# Fitting a Two-Helix Minibinder to a Helical Endopeptidase

The target is an endopeptidase from Acinetobacter, and the sequence used here may be only one domain of it.

Target sequence: MNWYLIWKYKHWIAIAVLSFMYLGQVAYTNHLGGELRTAEAKHQAYIDNQEKLLVLARADAAVKEKQWSEQLLKAERNYNVRIKQIAADAASAQSAADSLSKQLDTAKSRMSTAPRETIIKYVNTSSDILKECVAEYRTLAEAADGHAADAKRLIDAWPSE

The binder is a minibinder of 78 residues: two helices joined by a short loop, with many charged side chains outside and a scattering of leucine, isoleucine and phenylalanine.

Starting design: DEKEELIEEIRRYLRRIKDVIDKLEKAKKKLQKDADDGDKKKKNDKKFKETLEEYFDLLEELIDLVAELFEALKKLRQ

How does it sit on the target? The model cannot say with confidence, so no starting contact can be trusted. Everything below, from the structures to the verdicts, is computed; nothing has been measured in a laboratory. Each variant is compared with the working design, meaning the best one so far.

## The end of helix 2 and the middle of helix 1

The first variant puts methionine in place of Arg77, next to last in the chain, at the end of helix 2. It is predicted to bind about as well as the starting design, which stays the working design. The mutation trades a positive charge for a flexible, greasy side chain, but neither version is placed confidently, so the contacts cannot explain the tie.

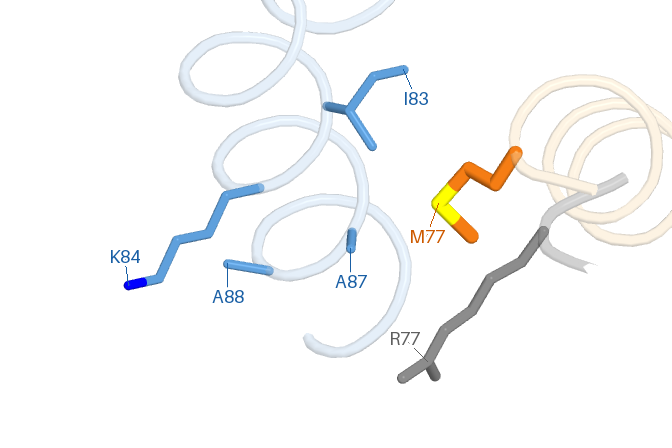
Methionine in place of Arg77, with the old side chain gray, the new one orange, and the target's Ile83, Lys84, Ala87 and Ala88 in blue. Here and below, any dashes link polar atoms that lie close in one sampled model; only those that persist from model to model count as bonds in the text.

The next variant carries three mutations: tyrosine in place of Leu24 and leucine in place of Ala35, both in helix 1, and glycine in place of Glu60 in helix 2. Together they are predicted to bind worse, and the working design is unchanged. Glycine loosens helices, which may contribute, but no reliable contacts exist to test that, and the three effects cannot be separated.

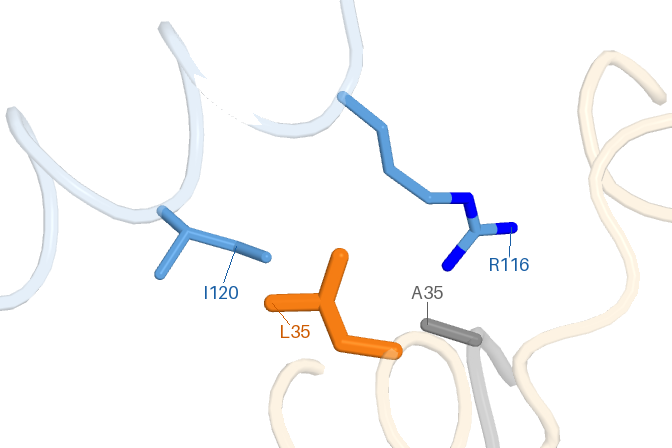
Leucine in place of Ala35, shown with the target's Arg116 and Ile120.

Another trio follows: leucine in place of Ile17 in helix 1, leucine in place of Phe48 near the start of helix 2, and glutamine in place of Arg77. This variant is also expected to reduce affinity, and it is set aside. Phe48 loses its aromatic ring and Arg77 its charge, yet without a dependable pose there is no telling which change matters.

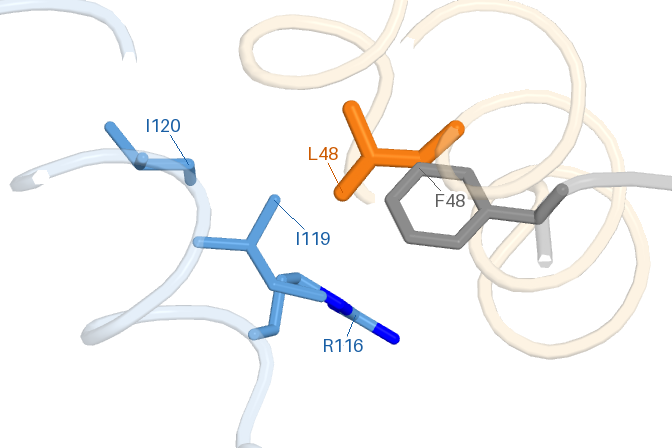
Leucine in place of Phe48, shown with the target's Arg116, Ile119 and Ile120.

## Leucines along helix 2

Valine in place of Leu73, toward the end of helix 2, is tried alone. The predicted affinity hardly moves, and the working design stays. Both side chains are greasy and valine is only a little smaller, which fits a small effect, though the uncertain placement offers no contacts to confirm it.

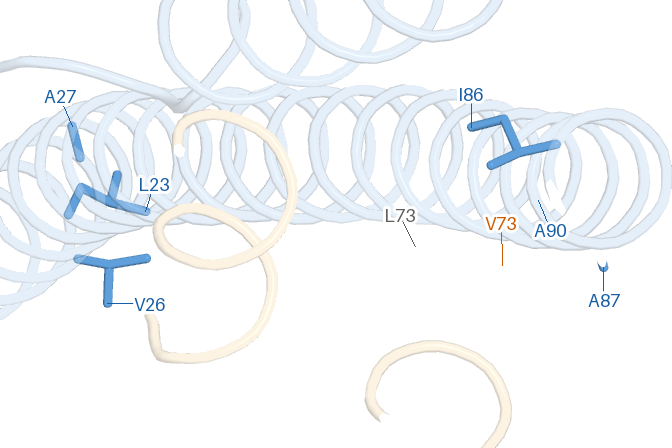
Valine in place of Leu73, shown with the target's Leu23, Val26, Ala27, Ile86, Ala87 and Ala90.

Four mutations come next: proline in place of Arg11 and glutamate in place of Arg15 in helix 1, and alanine in place of Leu59 and phenylalanine in place of Leu76 in helix 2. The set is predicted to bind about as well as the working design, which is kept. Gains and losses may cancel among such different changes, but the model shows no firm contacts on either side of the comparison.

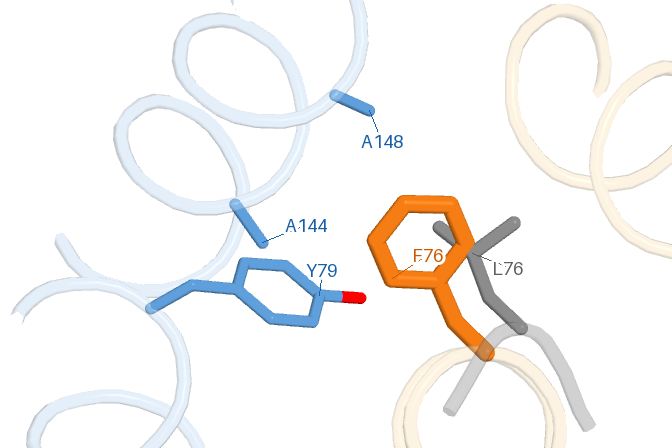
Phenylalanine in place of Leu76, with the old binder laid onto the new pose beside the target's Tyr79, Ala144 and Ala148.

Position 59 then gets a test of its own, with serine in place of Leu59. Again the prediction is level, and nothing is carried forward. Swapping a greasy side chain for a small polar one might be expected to cost something at a buried contact, but with no trusted pose, the result says little about what Leu59 does.

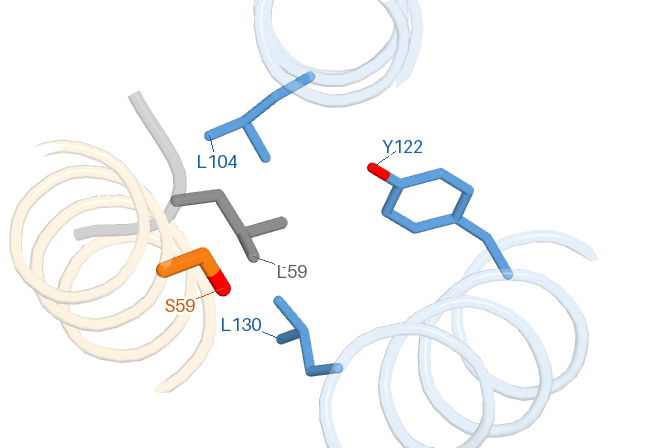
Serine in place of Leu59, shown with the target's Leu104, Tyr122 and Leu130.

## Aromatic side chains and a helix breaker

This variant combines tyrosine in place of Arg15, phenylalanine in place of Leu24 and proline in place of Glu53, which lies in helix 2. It is predicted to bind worse, so the working design stands. Proline inside a helix tends to disrupt it, a plausible part of the problem, but the mutations were not tested apart and the contacts are unknown.

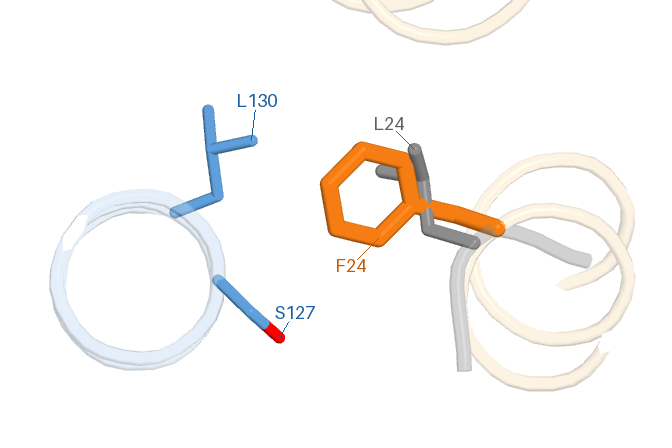
Phenylalanine in place of Leu24, with the old binder laid onto the new pose beside the target's Ser127 and Leu130.

Helix 2 takes all three of the next mutations: serine in place of Asn44, valine in place of Phe56 and methionine in place of Leu76. Affinity is expected to fall, and the variant is dropped. Valine gives up the large ring of Phe56, a possible loss of greasy surface, although once more no confident contacts back this up.

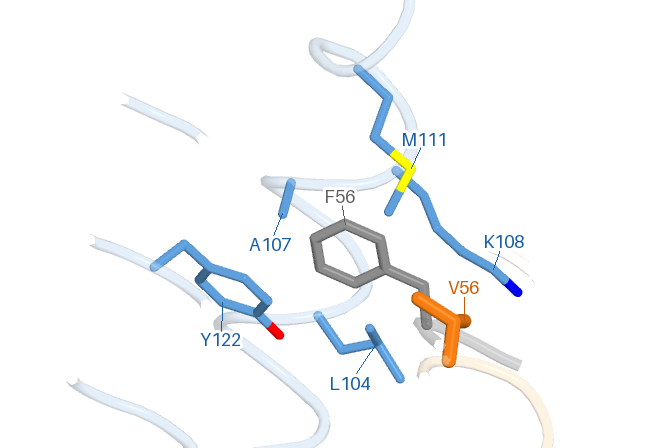
Valine in place of Phe56, shown with the target's Leu104, Ala107, Lys108, Met111 and Tyr122.

## Position 32 and the two helix ends

Isoleucine in place of Leu24, histidine in place of Gln32, near the end of helix 1, and alanine in place of Arg77 make up this variant. It is predicted to bind better and becomes the working design. The model now places the binder confidently. His32 hydrogen-bonds to the target's Asn124, Ala77 rests against Ile83, and Ile24 only grazes Leu130. A polar partner for Asn124 and a small, uncharged residue beside Ile83 both make chemical sense, but the gain belongs to the set.

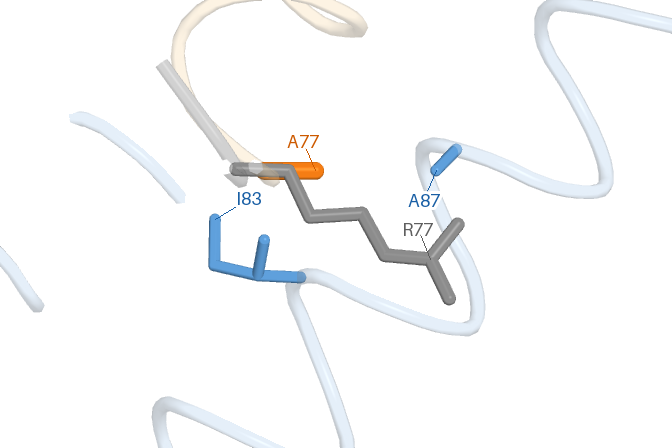
Alanine in place of Arg77, with the old binder laid onto the new pose beside the target's Ile83 and Ala87.

From there, proline replaces Glu25 in helix 1, while aspartate replaces Glu53 and leucine replaces Ile63 in helix 2. The variant is predicted to bind worse, and the working design is retained. Before the change, Glu25 forms a salt bridge with the target's Lys131 and Ile63 touches Leu100, while Glu53 has no steady contact. Afterward the confident placement is gone. Proline in mid-helix, along with the lost charge pairing, is a likely but unproven cause.

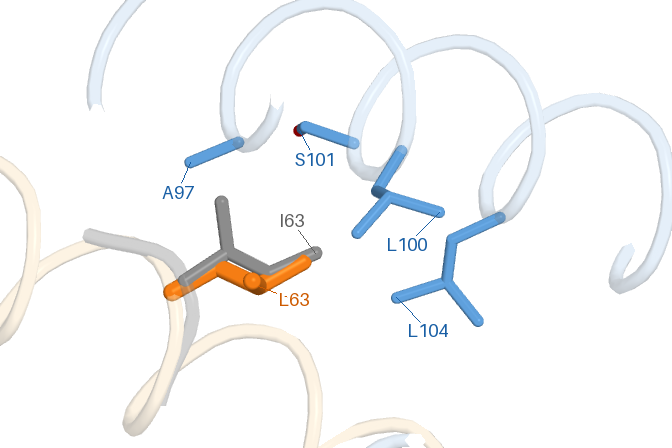
Leucine in place of Ile63, shown with the target's Ala97, Leu100, Ser101 and Leu104.

## A charge pair and a tyrosine on helix 2

Four mutations arrive together: phenylalanine in place of Ile21 in helix 1, and lysine in place of Ala67, leucine in place of Phe70 and tyrosine in place of Leu76 in helix 2. They are predicted to bind better and are carried forward. Ala67 had no steady contact, whereas Lys67 forms a salt bridge with the target's Asp98. Leu76 met only Ile83; Tyr76 lies against Ala144, His147 and Ala148 and hydrogen-bonds to His147 and to the backbone of Ala148. Phe21 moves from Val134 to Leu130 and Lys131, and Leu70 keeps Ala93, gains Gln94 and gives up Ala90 and Tyr137. Glu25 loses its salt bridge with Lys131. The new charge pair and hydrogen bonds probably outweigh that loss, though no single mutation can claim the credit.

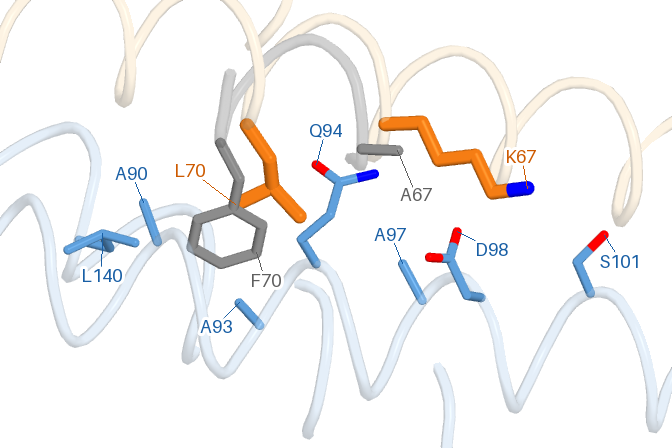
Leucine in place of Phe70 and lysine in place of Ala67, shown with the target's Ala90, Ala93, Gln94, Ala97, Asp98, Ser101 and Leu140.

## The end of helix 1

Asparagine in place of Ala35 is tried alone, close to the loop. The prediction comes out even, and alanine stays. Both side chains touch the target's Ile120. Asparagine's polar group finds no listed partner there, which may be why it brings no benefit.

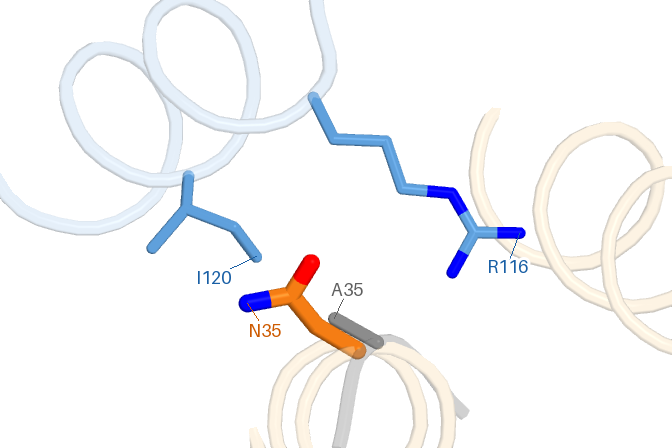
Asparagine in place of Ala35, shown with the target's Arg116 and Ile120.

## The groove around Tyr137

Phenylalanine in place of Leu69, in helix 2, is another single mutation. It is predicted to bind better and joins the working design. Leu69 only brushed the target's Tyr137 and Ala141; Phe69 settles firmly against both. The larger, aromatic side chain probably covers more greasy surface. Nearby contacts shift as well: Phe21 regains Val134, while Leu62 lets go of it.

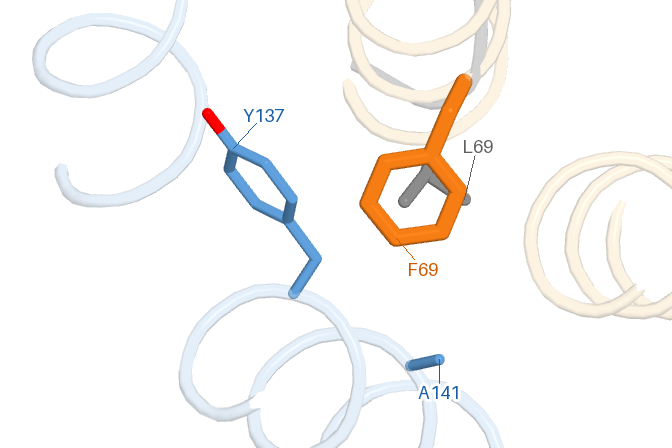
Phenylalanine in place of Leu69, shown with the target's Tyr137 and Ala141.

The same region is involved when alanine replaces Glu9 in helix 1, and phenylalanine replaces Leu62 and alanine replaces Val66 in helix 2. This variant is predicted to bind better and becomes the working design. Leu62 touched only Leu130; Phe62 reaches Leu130, Cys133, Val134 and Tyr137. Ala66 keeps the contact that Val66 had with Tyr137, and position 9 has no steady contact before or after. The broader reach of Phe62 is the clearest change, but its share of the gain is not isolated.

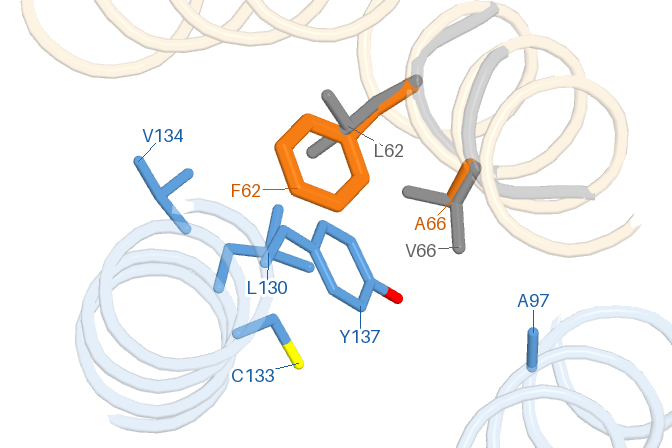
Phenylalanine in place of Leu62 and alanine in place of Val66, shown with the target's Ala97, Leu130, Cys133, Val134 and Tyr137.

Now arginine replaces Glu25, alanine replaces Tyr55, proline replaces Phe62 and valine replaces Ala66. The combination is predicted to bind far worse, and the working design is kept. Tyr55 had hydrogen-bonded to Ser126 and to the backbone of Val123 and Ser127, and Phe62 had its four greasy contacts. The variant has no confident placement at all. Losing Tyr55's hydrogen bonds and putting proline in helix 2 could each do serious harm; the data cannot divide the blame.

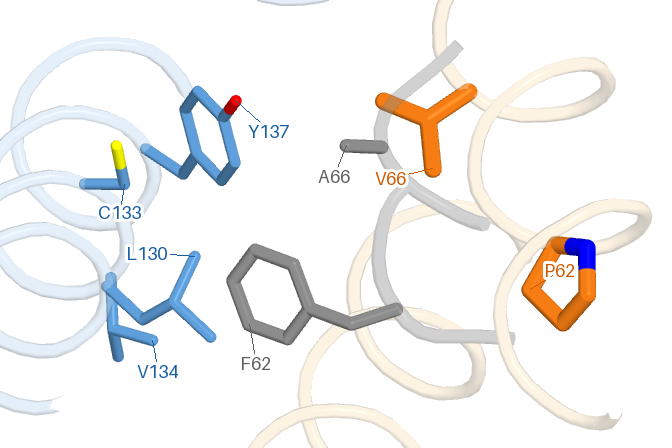
Proline in place of Phe62 and valine in place of Ala66, laid onto the earlier design's pose beside the target's Leu130, Cys133, Val134 and Tyr137.

## Polar swaps across both helices

Asparagine replaces His32, lysine replaces Asp45, glutamate replaces Leu59 and leucine replaces Phe62. The predicted affinity is about the same, so the working design remains. Asn32 keeps the hydrogen bond to Asn124. Lys45 loses Asp45's salt bridge with the target's Arg116, as expected when two positive charges meet. Glu59 still touches Leu104 and Leu130 and adds a hydrogen bond to Tyr122, while Leu62 retains only Leu130 of Phe62's contacts. Gains and losses may simply balance.

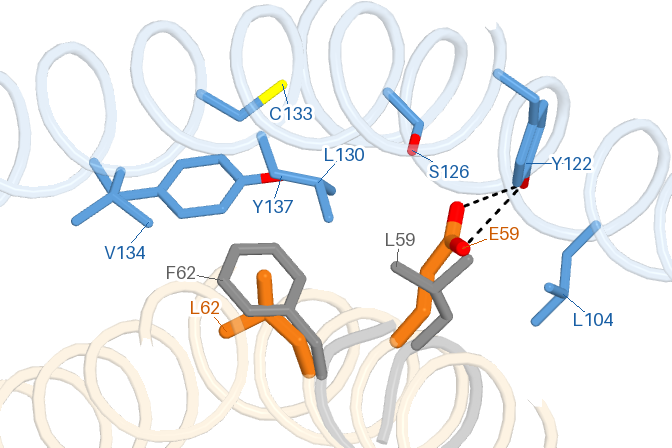
Glutamate in place of Leu59 and leucine in place of Phe62, shown with the target's Leu104, Tyr122, Ser126, Leu130, Cys133, Val134 and Tyr137.

## The best design and what this target wants

The best design is therefore the one carrying Ala9, Phe62 and Ala66 on top of the earlier accepted mutations. It is predicted to bind far better than the starting design, with a confidently modelled interface.

Best design: DEKEELIEAIRRYLRRIKDVFDKIEKAKKKLHKDADDGDKKKKNDKKFKETLEEYFDLLEEFIDLAKEFLEALKKYAQ

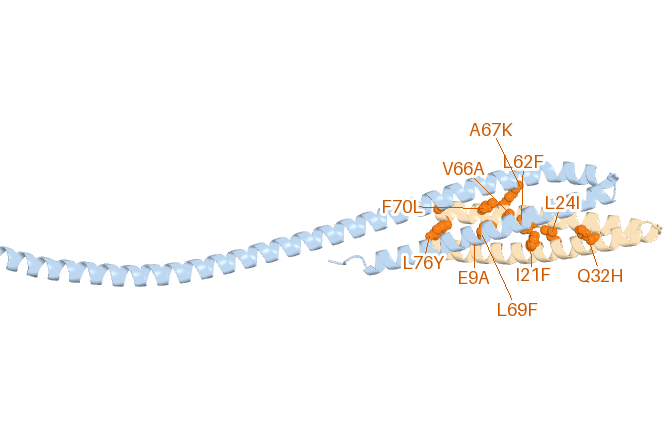
The whole complex, with the target pale blue, the binder pale orange, and the side chains that differ from the start as orange spheres.

The predictions favor a greasy stripe along both helices. Phe69 has the firmest support, since it was tested alone: an aromatic ring suits the surface formed by the target's Tyr137 and Ala141. Phe21 and Phe62 extend that stripe over Leu130 and Val134, but Phe62 is less certain, because a variant with leucine there held level.

Around the stripe, polar groups need matching partners. Lys67 pairs with Asp98, Tyr76 with His147 and the backbone of Ala148, and Tyr55 with Ser126 and nearby backbone. Position 32 wants a side chain that can hydrogen-bond to Asn124, and histidine and asparagine both do. Asp45 suits Arg116, though its loss was tolerated in a mixed variant. Position 35 accepts alanine or asparagine, and position 59 seems forgiving. At position 77, small alanine came in with a winning set, while methionine alone changed nothing.

The clearest thing to avoid is proline in the middle of a helix: at positions 25, 53 and 62 it appeared only in variants predicted to bind worse, though always with other mutations. Removing Tyr55 also looks risky, with the same caveat.